# Fitting a minibinder to the strands and loops of a MORN repeat protein

A surface that mixes aromatic rings with charged groups poses a difficult chemical problem. Covering the rings releases water favorably, but covering a charge is costly unless a polar partner takes the water's place. The target here, a MORN repeat variant from Variovorax, presents such a mixture across its strands and loops, and the binder is a helical miniprotein of 93 residues. All structures and outcomes below are predictions, with no binding measurements behind them.

Target sequence: MAESAARGPSCGASAVMSWTAYSRPTLRSHHQPSMPIDAELNIAEIPYESGAIRFRYARVMAPDRTRWIRHGLFVAYHENGTVASEGQYVDGKEDGPWRDLHPNGQPAAEGRYSAGRQVGAWRFWKPDGTQEPIADYGE

Starting binder sequence: MSRDDDLDDYSIEELDEILYALTRPSKVNPEFVEKFLQVRDQFEAARGDPEARRKAVKALKAVLKEAASNPEAFKEARERLKGMKLERYLESL

At the start, the binder's first helix lies against the target's strands, the following loop reaches target Trp122 and Phe124, and the second helix meets target Arg67 and Arg117. Each design is made from, and compared with, the best design so far.

## K82E

Binder Lys82 sits in a loop and only grazes target Arg54. Reversing its charge is predicted to be harmless, though no better, and the starting design stays. Glu82 remains just as peripheral, which probably explains why the opposite charges bring no benefit. Elsewhere, binder Asp16 settles against target Arg70.

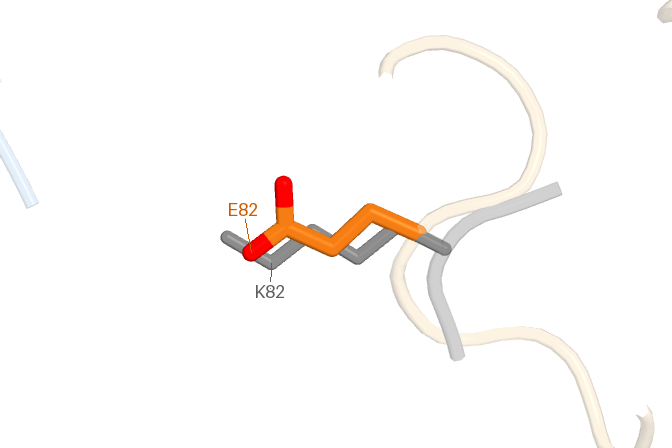
K82E is shown with the old side chain gray and the new one orange; target residues, blue in these close-ups, are too distant to appear here. Dashes in these pictures mark polar contacts in a single prediction; the discussion ignores those that don't recur across predictions.

## Y20R

Binder Tyr20, on the first helix, rests against target Phe55, Phe74, Ala76 and Ser85, and hydrogen-bonds to that serine. With arginine here, the design ranks far lower. No reliable bound arrangement emerges, but a flexible, charged side chain seems a poor match for this largely nonpolar patch.

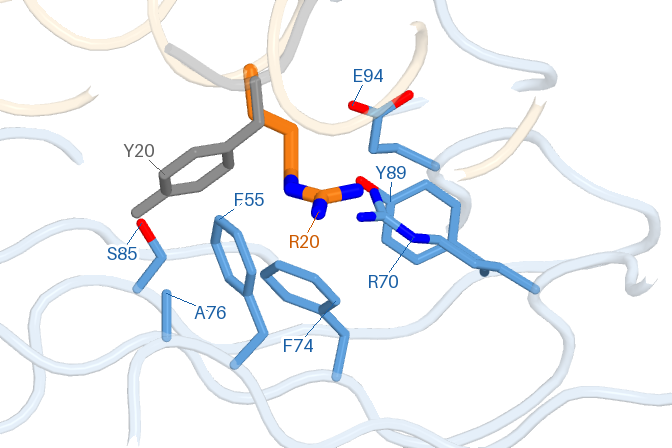
Y20R is overlaid on the earlier pose, near target Phe55, Phe74, Ala76 and Ser85.

## D16A and Y20A

Two residues of the binder's first helix become alanine: Asp16, which brushes target Arg70, and Tyr20, which covers the patch around target Phe55 and Phe74. The pair is predicted to be harmful, and the binder's placement becomes uncertain. A methyl group cannot fill the space of a ring, which is a plausible cause, although the effects of the two mutations cannot be separated.

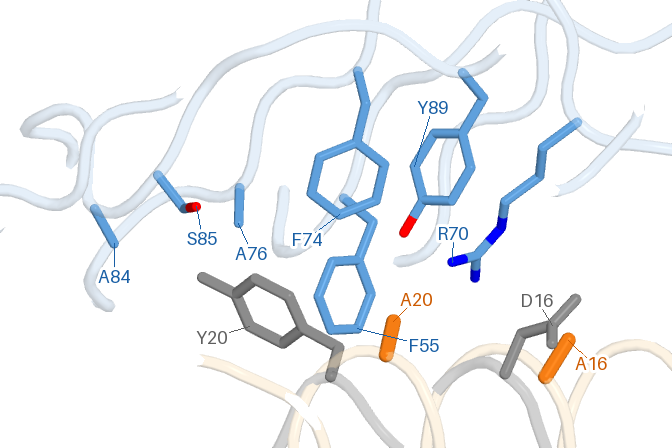
D16A and Y20A appear with target Phe55, Arg70, Phe74 and Ser85.

## P25K

Binder Pro25, in the loop after the first helix, lies against target Asp100 and Ala108. The lysine variant ranks lower and has no dependable pose. Lysine might seem a natural partner for the aspartate, but proline restricts the backbone and offers a compact nonpolar surface, and these properties may matter more.

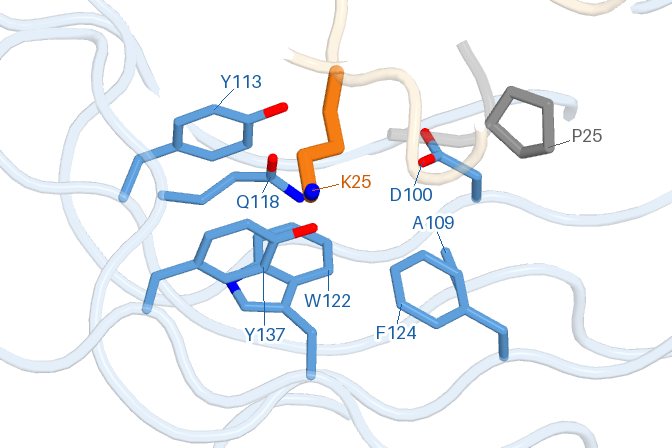
P25K is laid onto the earlier pose beside target Asp100, Trp122 and Phe124.

## Y20N

Asparagine replaces binder Tyr20, whose contacts include the target's Phe55 and Phe74 rings and a hydrogen bond to Ser85. The modelled interface deteriorates sharply, leaving no trustworthy pose. Asparagine can still form hydrogen bonds, so the result suggests that this ability cannot substitute for a broad nonpolar face.

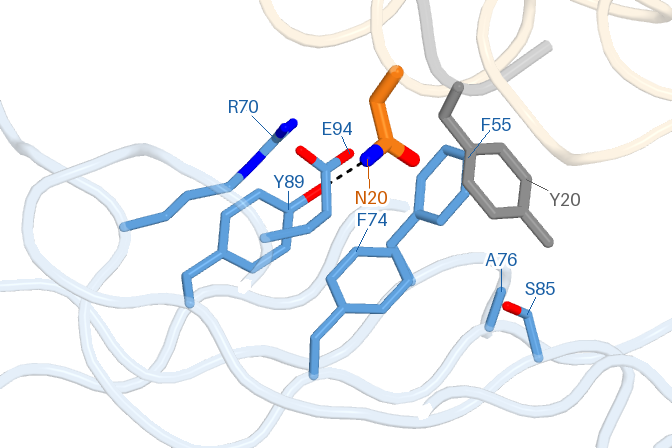
Y20N is shown among target Phe55, Phe74, Ala76 and Ser85.

## R24Y

Binder Arg24, a loop residue, forms salt bridges with target Glu94 and Asp100 and leans on Trp98. Tyrosine here is predicted to be very harmful. Its contacts cannot be assigned with confidence, but a neutral ring presumably cannot replace a positive charge shared between two carboxylates.

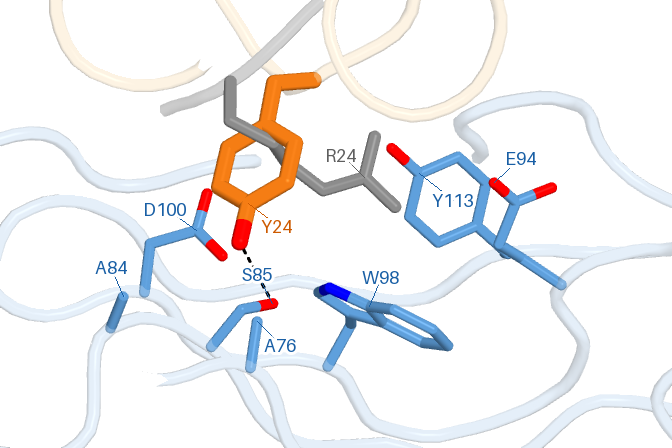
R24Y appears with target Glu94, Trp98, Asp100 and Tyr113.

## E17N and A21D

On the binder's first helix, Glu17 touches target Phe55, while Ala21 has no lasting partner. With asparagine and aspartate in their respective places, the modelled interface improves, and both mutations are carried forward.

Asn17 keeps the Phe55 contact and hydrogen-bonds to target Arg70, while Asp21 forms a salt bridge with target Arg54. The binder also shifts: its Pro25 meets target Trp122 and Phe124, and its Arg40 pairs with target Glu94. In exchange, binder Arg24 leaves target Trp98, and binder Pro30 leaves target Tyr137. The added polar pairing probably helps, but the gain belongs to the two mutations together.

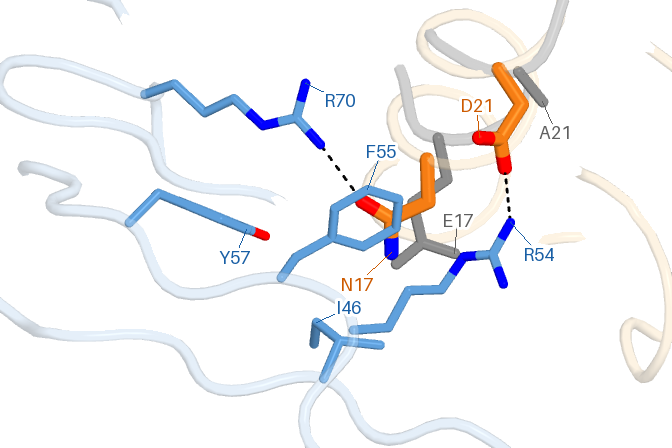
E17N and A21D are shown with target Arg54, Phe55, Tyr57 and Arg70.

## K27S

Binder Lys27 reaches from its loop to target Phe124 and Glu132 and hydrogen-bonds to the backbone of Pro133. With serine, the design ranks about the same, and the mutation is not kept. Ser27 has no persistent contact, and binder Glu34 loses its salt bridge to target Arg117. These interactions appear dispensable, a reminder that a visible contact need not contribute much.

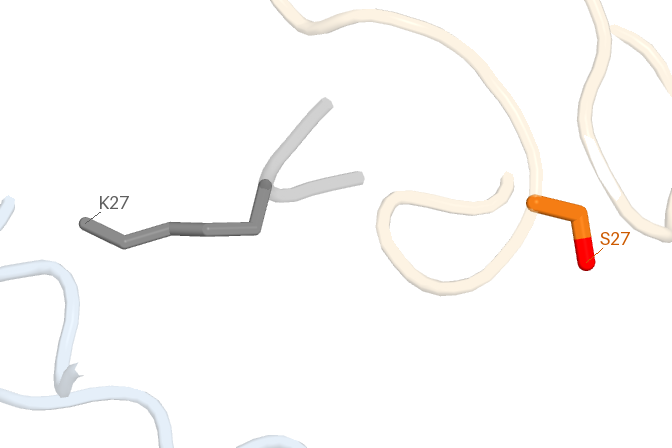
K27S is shown with the old binder laid onto the new pose and no target residue near enough to draw.

## D41W

In the best design so far, Asp41 on the binder's second helix forms a salt bridge with target Arg117. Tryptophan makes the modelled interface deteriorate severely, and the binder cannot be placed reliably. Lost charge pairing, added bulk or both could be responsible.

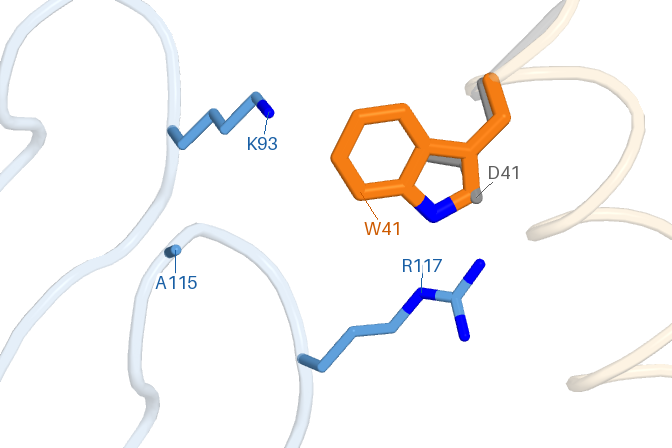
D41W is superimposed on the earlier pose near target Lys93, Ala115 and Arg117.

## D21I

Isoleucine replaces binder Asp21, the first-helix partner of target Arg54. This design ranks lower. Ile21 lies against target Arg54 and Phe55 but cannot form the salt bridge. Binder Arg24 gains contacts with target Trp98 and Tyr113, while binder Pro25 loses target Trp122 and Phe124, and binder Arg40 loses target Glu94. Because Asn17 is unchanged, the comparison supports a role for the aspartate itself, perhaps in holding the shifted pose.

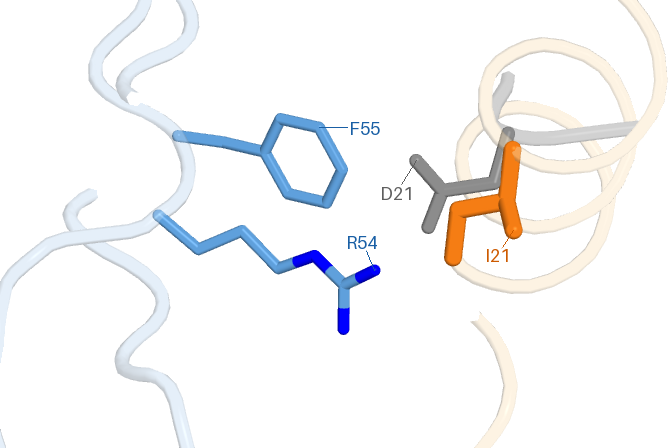
D21I is drawn beside target Arg54 and Phe55.

## M84D

Binder Met84, in a later loop, also rests on target Arg54. Changing it to aspartate is predicted to be harmful. Asp84 finds no stable partner and the binder moves, separating its Pro25 from target Trp122 and Phe124 and its Leu37 from target Arg117, although its Pro30 regains target Tyr137. Methionine's length and nonpolar surface may suit this spot better than a short acid does, even beside an arginine.

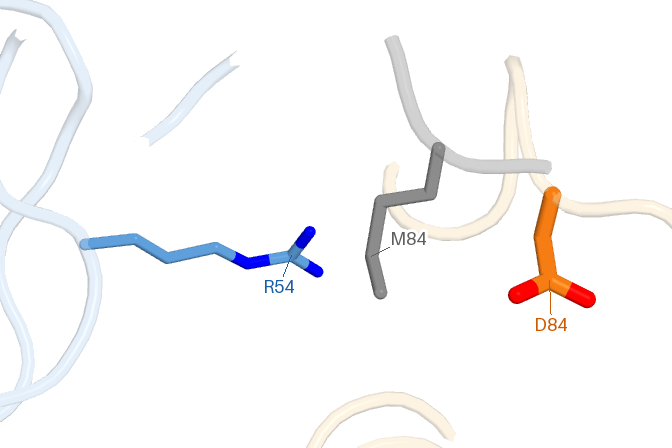
M84D is shown with target Arg54.

## K27I and R40H

Binder Lys27 contacts target Phe124, Glu132 and Pro133. Binder Arg40, on the second helix, pairs with target Glu94 and hydrogen-bonds to the backbone of Gly116. With isoleucine at 27 and histidine at 40, the modelled interface deteriorates.

Neither new residue keeps hold of the target. Binder Arg24 trades its salt bridge with target Asp100 for a hydrogen bond to Tyr113, while binder Ser26 bonds to Asp100 and binder Tyr20 meets target Trp98. The earlier tolerance of K27S points toward R40H as the cause, but isoleucine could carry its own cost.

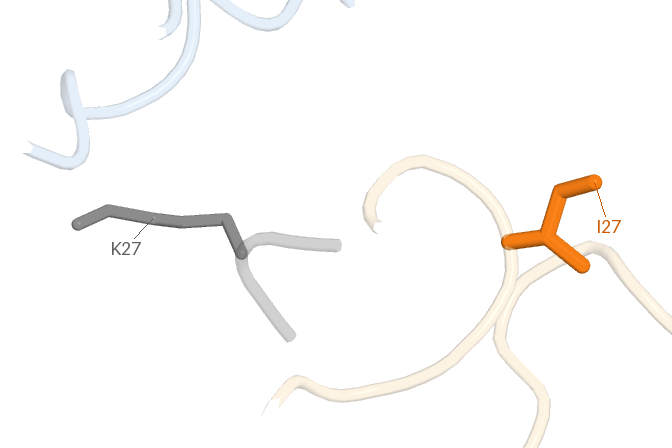
K27I is shown with the old binder overlaid on the new pose and no target residue within drawing range.

## Y20F

This mutation removes the hydroxyl from binder Tyr20, which hydrogen-bonds to target Ser85 amid Phe55, Phe74 and Ala76. The design ranks higher and becomes the best design so far.

Phe20 retains target Phe55, Phe74 and Ser85 as neighbors and touches Trp98 in place of Ala76. Farther away, binder Gly83 makes a backbone hydrogen bond with target Glu49, binder Arg88 forms a salt bridge with that glutamate, and binder Met84 meets target Tyr48. The ring seems to be what matters at position 20, and the hydroxyl's hydrogen bond may not have repaid the cost of taking it out of water.

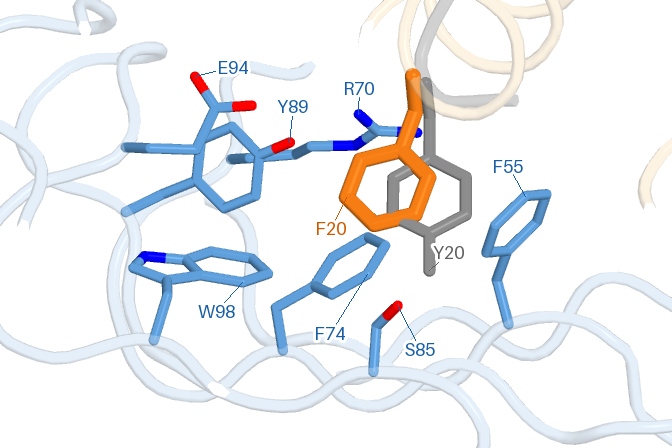
Y20F appears among target Phe55, Phe74, Ser85 and Trp98.

## F20H and M84T

Histidine replaces binder Phe20 in the target's aromatic patch, and threonine replaces binder Met84 against target Tyr48 and Arg54. Together they are predicted to be very harmful. His20 only skims target Tyr89, and Thr84 has no regular contact. Binder Lys27 and Arg40 lose their hydrogen bonds to the target backbone, though binder Glu13 gains contact with target Tyr57. A smaller, polar ring and a shorter loop side chain probably both sacrifice packing, in unknown proportions.

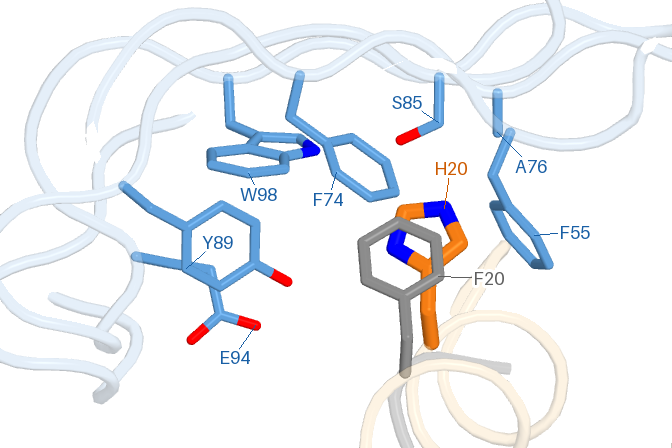
F20H is shown with target Phe55, Phe74, Tyr89 and Trp98.

## R40T

Binder Arg40, which links target Glu94 and the Gly116 backbone, now changes alone, to threonine. The design ranks far lower. Thr40 makes no sustained contact, binder Pro25 leaves target Trp122 and Phe124, and binder Lys27 loses its bond to target Pro133. New contacts from binder Pro25 to target Ala108, and from binder Ser26 to target Asp100 and Tyr113, do not compensate. Like histidine, threonine probably lacks the reach and charge this position needs.

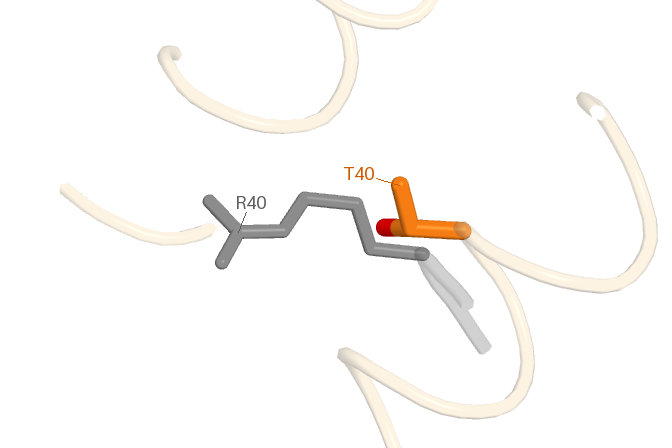
R40T is shown with the old binder placed on the new pose and no target residue close enough to include.

## F20R

Arginine replaces binder Phe20, which lies against target Phe55, Phe74, Ser85 and Trp98. The modelled interface deteriorates greatly. Arg20 abandons that patch for target Tyr89, the Gly92 backbone and Arg70, whose positive charge is now close to its own. Binder Arg24 loses target Glu94, and binder Arg40 loses target Gly116, although binder Asn17 and Asp21 gain target Tyr57 and Phe55, respectively. As with Y20R, lost ring packing is the likely problem, perhaps compounded by repulsion.

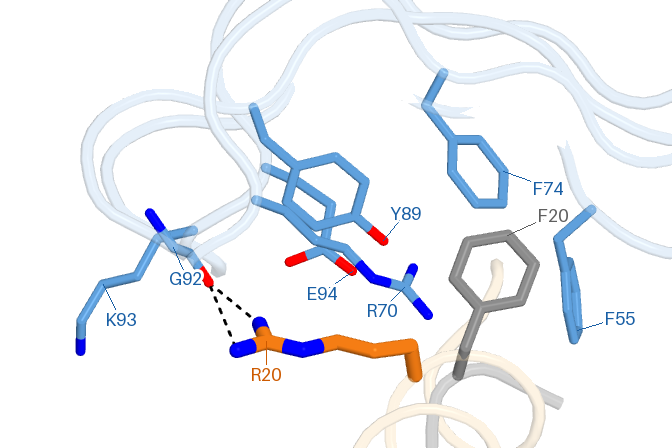
F20R appears with target Phe55, Arg70, Tyr89 and Gly92.

## I12D

Binder Ile12, on the first helix, leans on target Arg67. Aspartate is predicted to be helpful here and is carried forward. Yet Asp12 has no consistent target contact, so the contacts do not explain the gain. Longer-range attraction to the arginine is possible, as is the general preference for acidic residues near the start of a helix.

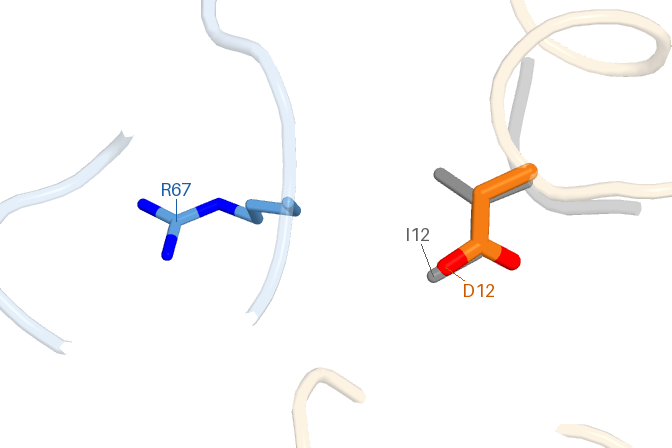
I12D is drawn with target Arg67.

## K82Q

Binder Lys82 now brushes target Tyr48 from its loop. Glutamine leaves the ranking essentially unchanged and is not adopted. Gln82 makes only glancing contact with target Tyr48 and Glu79. Together with K82E, this suggests that charge matters little at this edge.

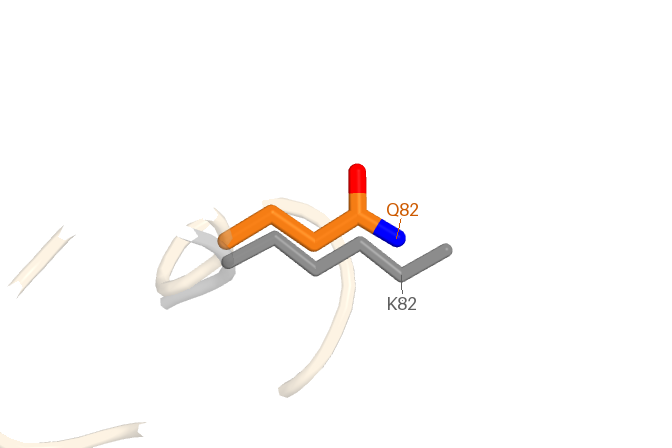
K82Q is shown with no target residue near enough to appear.

## L37Y

Binder Leu37, on the second helix, sits against target Arg117. Tyrosine is predicted to be harmless but offers no advantage, so leucine stays. Tyr37 keeps that contact and adds packing and a hydrogen bond with target Gln118. The new bond may simply replace comparable bonds to water.

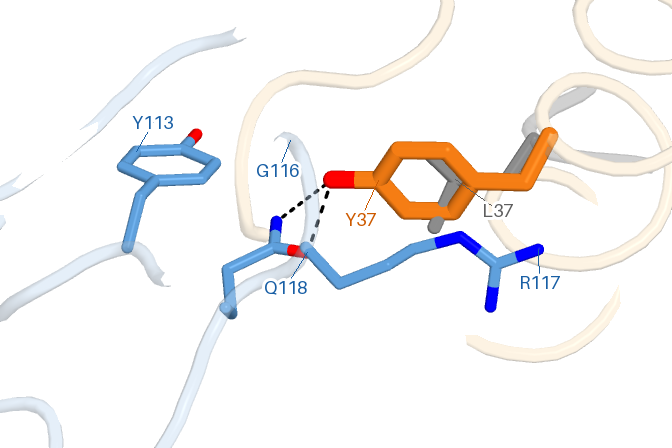
L37Y appears with target Tyr113, Gly116, Arg117 and Gln118.

## I12D, E17N, Y20F and A21D together

The best design overall carries these four mutations. It ranks far higher than the start, and its interface is predicted with confidence.

Final binder sequence: MSRDDDLDDYSDEELDNILFDLTRPSKVNPEFVEKFLQVRDQFEAARGDPEARRKAVKALKAVLKEAASNPEAFKEARERLKGMKLERYLESL

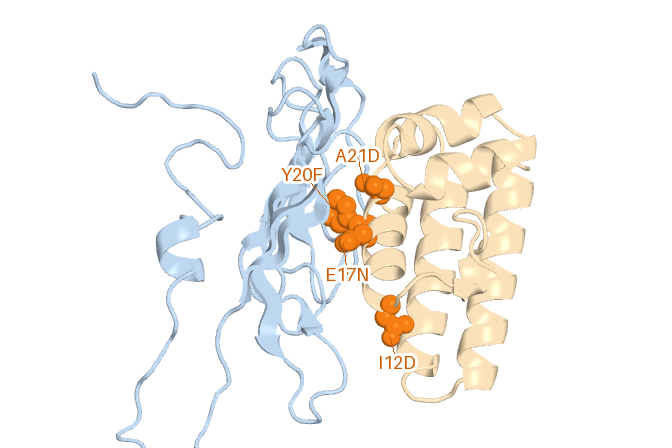
The final complex shows the target in pale blue and the binder in pale orange, with side chains that differ from the start as orange spheres.

## What this target wants from a binder

The predictions favor a nonpolar aromatic ring at binder position 20, against target Phe55, Phe74, Ser85 and Trp98. Phenylalanine ranks above tyrosine, and every design with a small, more polar or charged replacement ranks lower. Binder Pro25, against target Trp122 and Phe124, and binder Met84, against target Tyr48 and Arg54, supply further packing that the charged replacements tried do not match.

Around that ring, the models favor charges that reach their partners: binder Asp21 to target Arg54, binder Arg24 to target Glu94 and Asp100, binder Arg40 to target Glu94 and the Gly116 backbone, and binder Asp41 to target Arg117. Binder Asn17 is favored in combination with Asp21, and aspartate is preferred at position 12 for less certain reasons.

Binder positions 27, 37 and 82 tolerate the single mutations tried. What the predictions argue against is putting charge into the aromatic patch, shortening binder Arg40, or exchanging the salt bridges at binder positions 21, 24 and 41 for bulky neutral side chains.